User: A glutamate sits beside a patch of aromatic and aliphatic side chains on this target, a jacalin-type lectin domain-containing protein from asterids. How does the starting nanobody meet it?

Target: METQKMLIKLGSIENTQGEVWDHQGKTEVAEIFISYGDHVINFVQFLYVENECLVLSERQGSTTIGKFFTLVKLNYPDEFLTSITGTCGLHAGRIVVKSITFGTNQGVRGPFGNKNAGVNIVGDTVFNFLMGKDRQCFGGFHGSTIKGVLESIGVYVKPTTTPRKT

Starting nanobody: QVQLQESGGGLVQPGGSLRLSCAASGRIFGDYLESWFRQAPGKEREFVAVAYQRVGATFYADSVQGRFTVSRDDAKNTVYLQMNSLKPEDTAVYYCAIRVQTGGSFQVDYWGQGTQVTVSA

The predicted pose of the binder on its target:
């Protein structure tokens, strides 16, 4: 009987208006495709490793490139995600993700999107999801999309447990 | 060194088709992105299409989605842009480009010289 580890969902939004997507359990990320504009993240798409094979996720957001596009290639398997930070705020009457930065054990990837979104705009919020310093802490991405852009993004985190004294 | 040469541009009527080619000479080590850009007079250069060879992923600008298709002939080391249902607003100089990722960051860009596409009645 294998003990199932509990995952903690960070970044849940109770009042999302868009379509929810969920990659729970996709714990090994090699590459991240991201398209972004001045005020939005057009899409994210992940290249996961599953059973030693590369598995390209569905594209989350727009099906097309916006103003900017890049590939975040992690130095997998040595490099792994440790945090995700960014900003959300109002754009075109909707709350959207405006910027994302990926933190890893080897440094920072990003920011992608409008670097100043939270500085001069009332109502923007900052998110900062810390997963931990061990590769085993990341439990997958989740989020939502609305009208062809990213509405929300979050992560699952595997808590670290210390064996009980007996 | 990598050198890129575009060909296949020209004058075409609205609704017509063209196939652009981008031949690469030299060796590219590692993973890389193959891109098509275009620049109309007085406008900034913009993305048209991107291909990632490692997993066969392709990405298109909204203005060309469903009309343009990237493909590759590995034997000829050539990338193609098939352009269908051409419109006057597709008139531009089209560039191919390769971006190489070294050590976890993109450090090297190679650009072709461009090929003119003109869509006019």
């Amino acid at each position: 009987m294998e003990t199932q580890k509990m995952l903690i969902k960070l970044g849940s939004i109770e009042n999302t208006q868009g379509e929810v997507w969920d990659h729970q359990g996709k714990t090994e990320v090699a590459e991240i495709f991201i398209s972004y504009g001045d005020h939005v993240i057009n899409f994210v798409q992940f290249l996961y490793v599953e059973n030693e094979c590369l598995v390209l996720s569905e594209r989350q957001g727009s099906t097309t490139i916006g103003k900017f596009f890049t590939l975040v290639k992690l130095n997998y398997p040595d490099e792994f995600l440790t945090s995700i930070t960014g900003t959300c705020g109002l754009h075109a009457g909707r709350i959207v993700v405006k910027s994302i930065t990926f933190g890893t054990n080897q440094g920072v990837r990003g920011p992608f999107g409008n670097k100043n979104a939270g500085v001069n705009i009332v109502g923007d919020t900052v998110f900062n999801f810390l997963m931990g310093k061990d590769r085993q802490c990341f439990g997958g991405f989740h989020g939502s999309t609305i009208k062809g852009v990213l509405e929300s993004i979050g992560v699952y985190v595997k808590p670290t447990t210390t064996p009980r004294k007996t | 060194q990598v050198q890129l040469q575009e060909s296949g541009g020209g004058l075409v009527q609205p609704g017509g088709s063209l196939r652009l080619s981008c031949a690469a000479s030299g060796r590219i080590f590692g993973d890389y992105l193959e891109s098509w850009f275009r620049q109309a007079p007085g406008k900034e250069r913009e993305f048209v299409a991107v291909a990632y060879q490692r997993v066969g992923a392709t990405f298109y600008a909204d203005s060309v989605q469903g009309r343009f298709t990237v493909s590759r002939d590995d034997a000829k080391n050539t990338v193609y842009l098939q352009m269908n249902s051409l419109k006057p607003e597709d008139t531009a100089v089209y560039y191919c480009a390769i971006r190489v990722q070294t050590g976890g960051s993109f450090q090297v860009d190679y650009w072709g010289q461009g090929t003119q596409v003109t869509v006019s009645a």

Expert: Its CDR2 loop reaches that glutamate, target Glu31, and the neighbouring strands, with further contacts from CDR1, CDR3 and the framework. All structures and binding changes here are computed, with no confirmation by measurement. Numbering is sequential along each chain, not an antibody scheme.

User: The first round makes R54K, V55I and S105V. Binder Arg54 touches target Glu31 and Leu54, Val55 touches target Leu47, and Ser105 has no steady partner. What happens?

Expert: It ranks better and becomes the parent for further substitutions. Lys54 keeps the Glu31 salt bridge, Val105 stays free, and Ile55 adds target Phe33 and Leu56. Fuller hydrophobic packing may explain this, though no substitution is isolated.

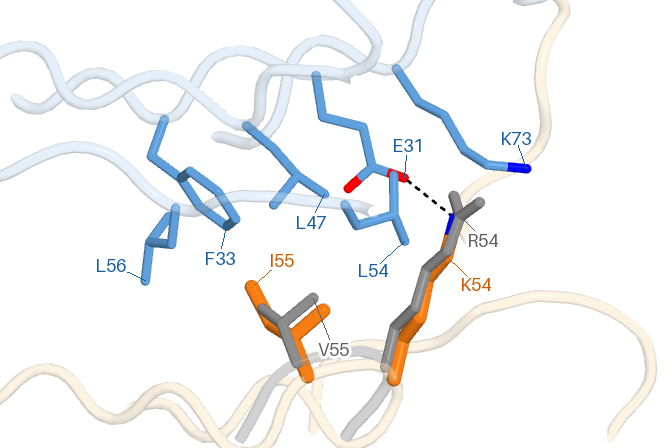
V55I and R54K, old side chains gray and new orange, with target Glu31, Phe33, Leu47 and Leu56 in blue. Dashes in these pictures mark polar contacts in a single prediction; the text follows the consensus of the predictions, so the two can differ.

User: What about F29D, K54R and I55V? Binder Phe29 has no lasting contact, Lys54 pairs with target Glu31, and Ile55 covers target Phe33, Leu47 and Leu56.

Expert: Predicted binding is far weaker. Arg54 keeps the bridge, Val55 reaches only Leu47, and Asp29 finds no partner. Lost packing may contribute, as may a disturbed CDR1.

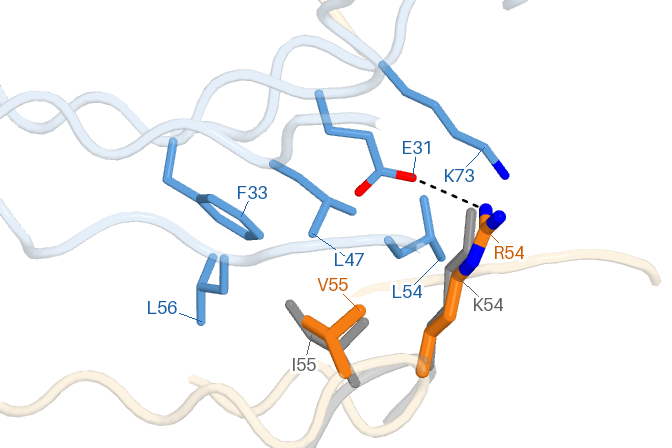
K54R and I55V near target Glu31, Phe33 and Leu47.

User: And Q101D, T102S and G103S? Binder Gln101 touches target Leu71, Thr102 is unengaged, and Gly103 makes a backbone hydrogen bond to target Arg109.

Expert: The ranking is essentially unchanged, so the parent stays. Asp101 forms a salt bridge with target Lys73 while Ser103 only grazes Arg109, possibly an even trade.

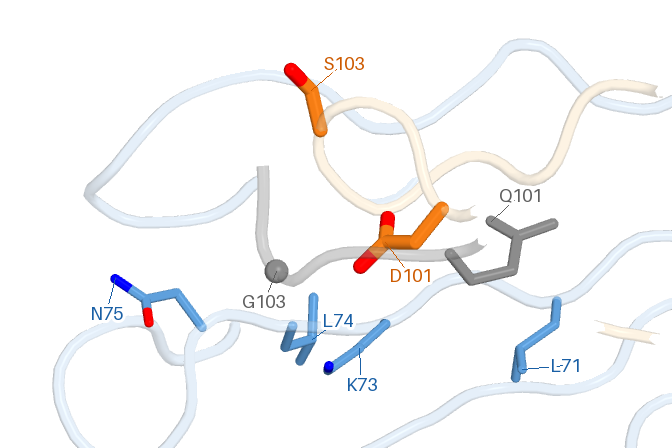
Q101D and G103S near target Leu71 and Lys73.

User: How do Y52W, F59Y and G103L fare? Binder Tyr52 hydrogen-bonds to target Glu31 and lies against target Phe33 and Leu71. Binder Phe59 nestles among target Phe33, Phe43, Arg59, Ile65 and Phe69, and Gly103 bonds to Arg109.

Expert: They bring a large predicted loss. Trp52 spreads further but loses the hydrogen bond, Tyr59 trades Phe69 for a bond to target Gln45, and Leu103 rests on Arg109. The bigger rings may fit poorly.

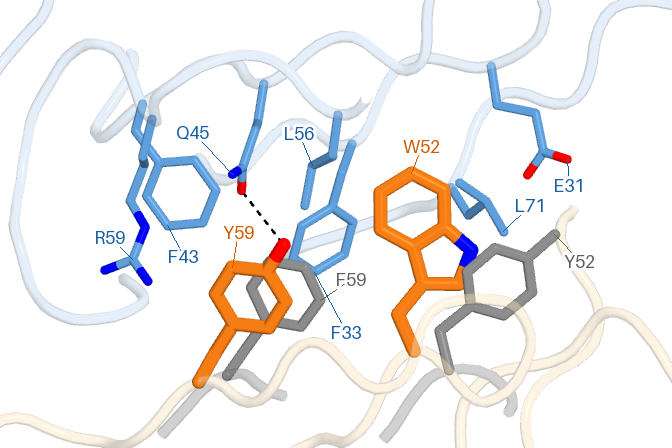
F59Y and Y52W near target Glu31, Phe33 and Gln45.

User: What of V50L, Y52G and G103N? Binder Val50 touches target Phe69, while Tyr52 and Gly103 bond to target Glu31 and Arg109.

Expert: This ranks far worse, with no reliable placement on the target. Removing the tyrosine ring plausibly leaves a gap, but the effects cannot be separated.

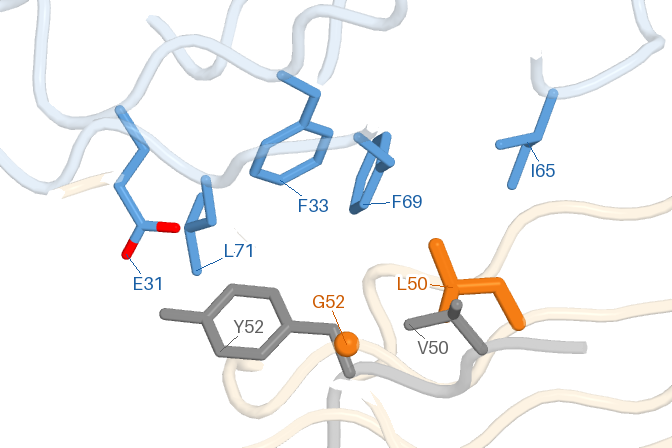
Y52G and V50L near target Glu31, Phe33 and Phe69.

User: And D31E alone? Binder Asp31 forms a salt bridge with target Lys73, close to the like charge of target Glu31.

Expert: Predicted binding is weaker. The longer side chain keeps the same partners, so the contacts do not explain the loss.

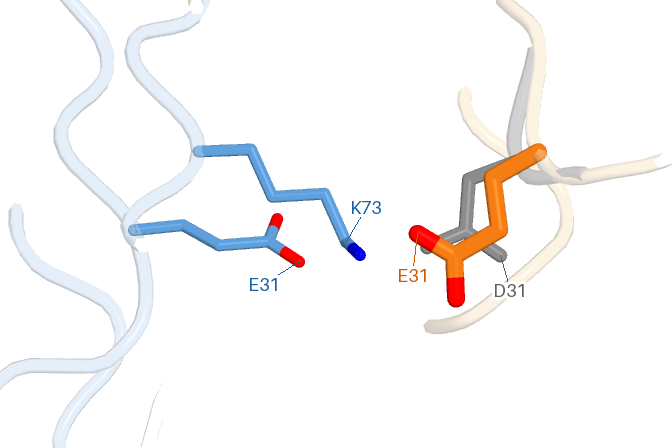
D31E near target Glu31 and Lys73.

User: This round combines Y52F, F59I and G104L. Binder Tyr52 and Phe59 both lean on target Phe33, and Gly104 skims target Arg109.

Expert: The predicted loss is large, and the pose is uncertain. Losing the hydroxyl that bonds to target Glu31, or the ring at binder position 59, could be responsible.

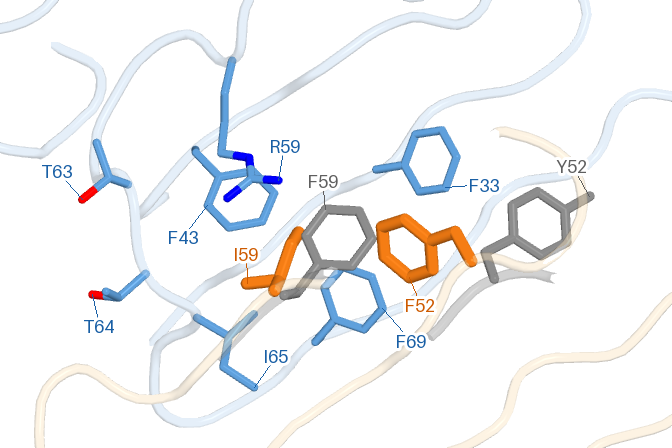
F59I and Y52F, laid onto the parent's pose, near target Phe33, Phe43 and Phe69.

User: What does A57V do? Binder Ala57 just brushes target Leu56.

Expert: Predicted binding is stronger, and this becomes the parent. Val57 sits against target Phe33 and Leu56, probably filling hydrophobic space that alanine leaves open. Binder Gly104 also gains a backbone hydrogen bond to target Arg109.

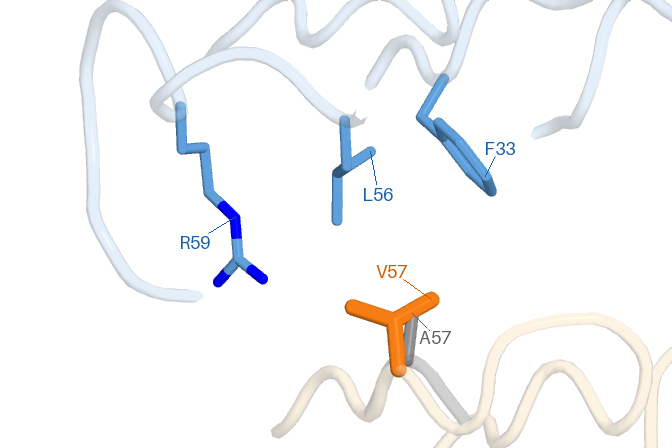
A57V near target Phe33, Leu56 and Arg59.

User: And Q101D by itself, where binder Gln101 touches target Leu71?

Expert: It ranks about level and is not kept. Asp101 shifts to target Lys73 while binder Phe106 takes up Leu71, perhaps compensating.

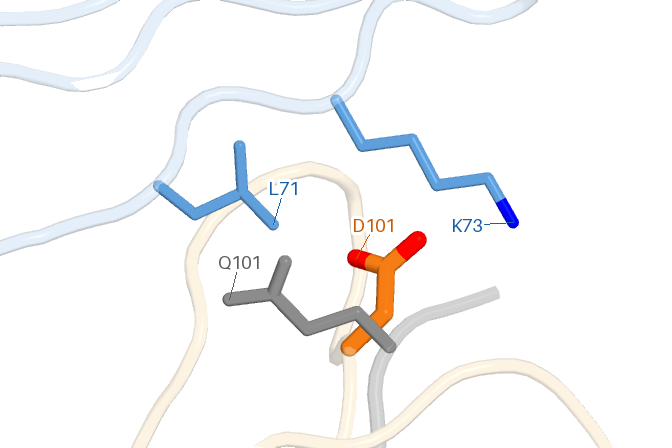
Q101D near target Leu71 and Lys73.

User: How about D31Y, V57L and T102Y? Binder Asp31 pairs with target Lys73, Thr102 grazes that lysine, and Val57 meets target Phe33 and Leu56.

Expert: The variant ranks worse. Leu57 keeps both partners, Tyr31 scarcely reaches Lys73, and Tyr102 has no stable contact. The missing salt bridge is one possible cause.

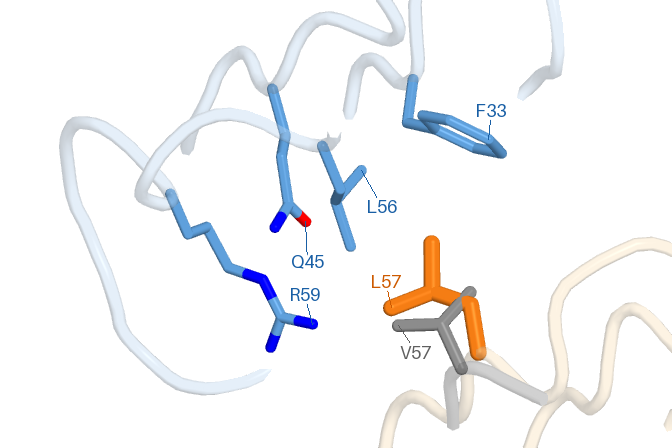
V57L near target Phe33 and Leu56.

User: What follows from Y52R? Binder Tyr52 contacts target Glu31, Phe33 and Leu71.

Expert: Predicted binding is much weaker. Arg52 forms a salt bridge with Glu31 and keeps Phe33 but loses Leu71, while binder Lys54 loses its own Glu31 bridge. Arginine seems to compete with the lysine while packing less well than the ring.

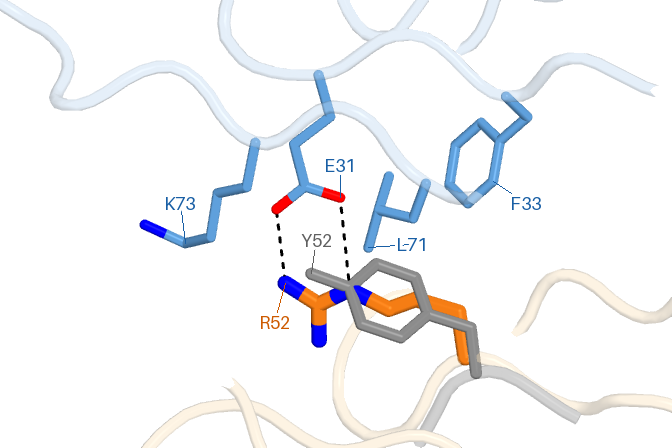
Y52R near target Glu31, Phe33 and Leu71.

User: And F59D? Binder Phe59 lies among target Phe33, Phe43, Arg59, Ile65 and Phe69.

Expert: It ranks far worse, and no dependable pose emerges. Despite the nearby arginine, this largely nonpolar pocket probably cannot repay the cost of stripping water from a carboxylate.

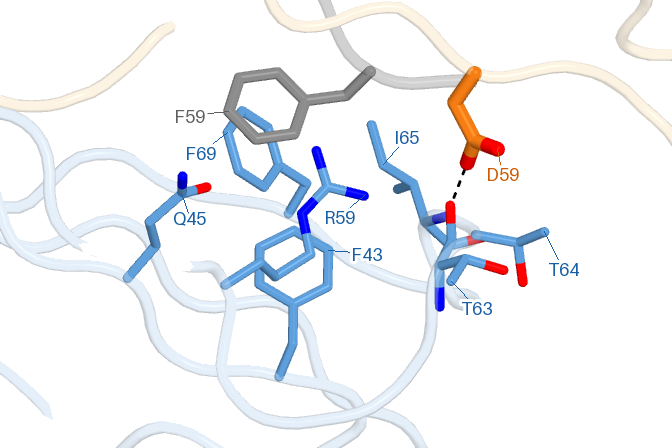
F59D near target Phe43, Arg59, Ile65 and Phe69.

User: What about D31Y, V57I and F59Y? Binder Asp31 pairs with target Lys73, Val57 meets target Phe33 and Leu56, and Phe59 fills that pocket.

Expert: Together they give a predicted loss. Tyr31 loses the salt bridge and Ile57 slips off Phe33, while Tyr59 keeps the pocket contacts and bonds to target Gln45. That new bond apparently cannot offset the other changes.

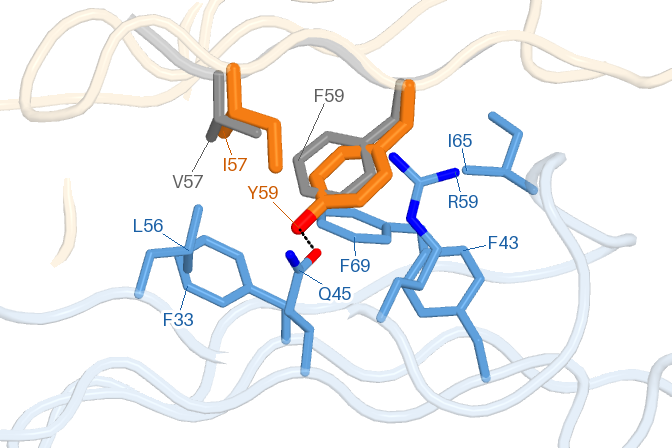
F59Y and V57I near target Phe33, Gln45 and Leu56.

User: And I55T, where binder Ile55 covers target Phe33, Leu47 and Leu56?

Expert: Predicted binding weakens. Thr55 retains only Leu47, suggesting that a smaller, polar side chain covers this greasy surface poorly.

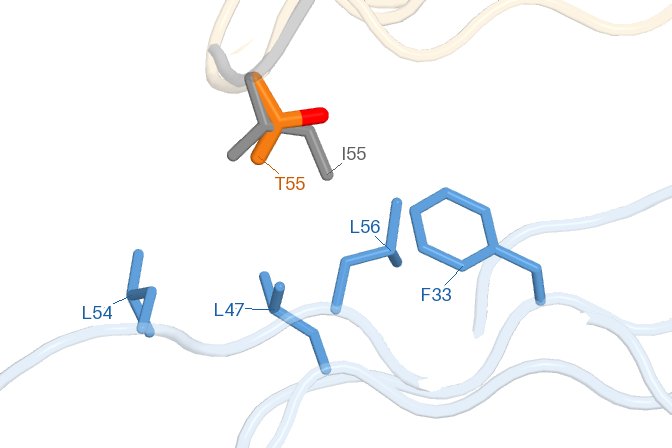
I55T near target Phe33, Leu47 and Leu56.

User: How do V57E, F59E and G103Q fare? Binder Val57 and Phe59 share target Phe33, and Gly103 now lightly touches target Lys73.

Expert: They rank far worse, with no trustworthy pose. Placing acids against the hydrophobic patch is a likely cause, consistent with F59D.

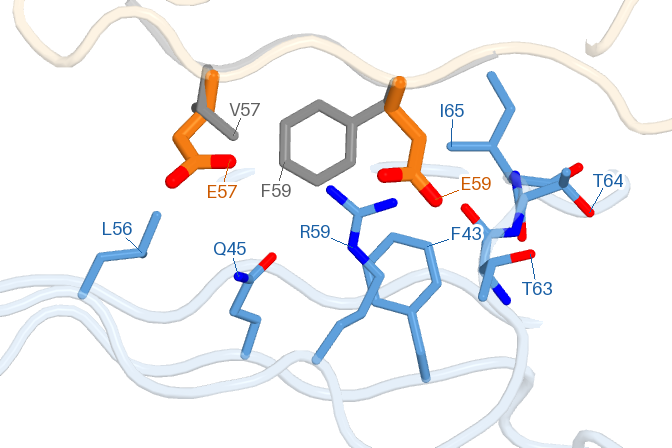
F59E and V57E, laid onto the parent's pose, near target Phe43, Leu56 and Ile65.

User: Which design ranks best overall, and what does this target want?

Expert: The design carrying R54K, V55I, A57V and S105V ranks far better than the start and has a confidently predicted interface.

Final nanobody: QVQLQESGGGLVQPGGSLRLSCAASGRIFGDYLESWFRQAPGKEREFVAVAYQKIGVTFYADSVQGRFTVSRDDAKNTVYLQMNSLKPEDTAVYYCAIRVQTGGVFQVDYWGQGTQVTVSA

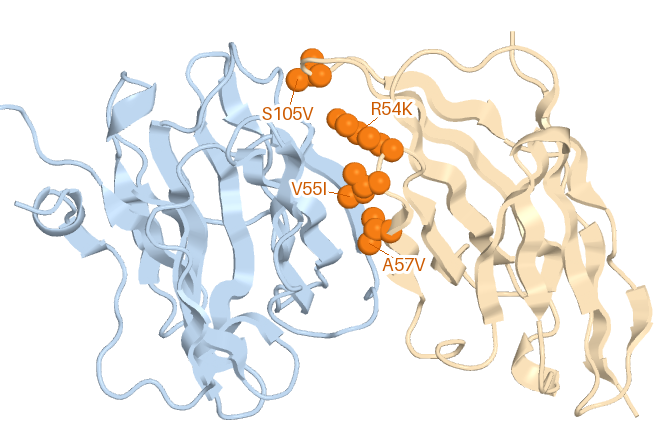
The whole final complex, target pale blue and binder pale orange, with side chains that differ from the start as orange spheres.

The predictions favor a CDR2 fitted closely around target Phe33. That means phenylalanine at binder position 59, tyrosine at 52 to combine ring packing with a hydrogen bond to target Glu31, isoleucine at 55 and valine at 57. At the edge, they favor binder Asp31 over glutamate opposite target Lys73, and the best design keeps a positive residue at 54 facing target Glu31. Binder position 101 accepts glutamine or aspartate.

They disfavor charge at binder positions 52 and 59 and a small polar residue at 55. Larger replacements at 52, 57 and 59 also rank worse, though that evidence, apart from Y52R, comes from combined substitutions.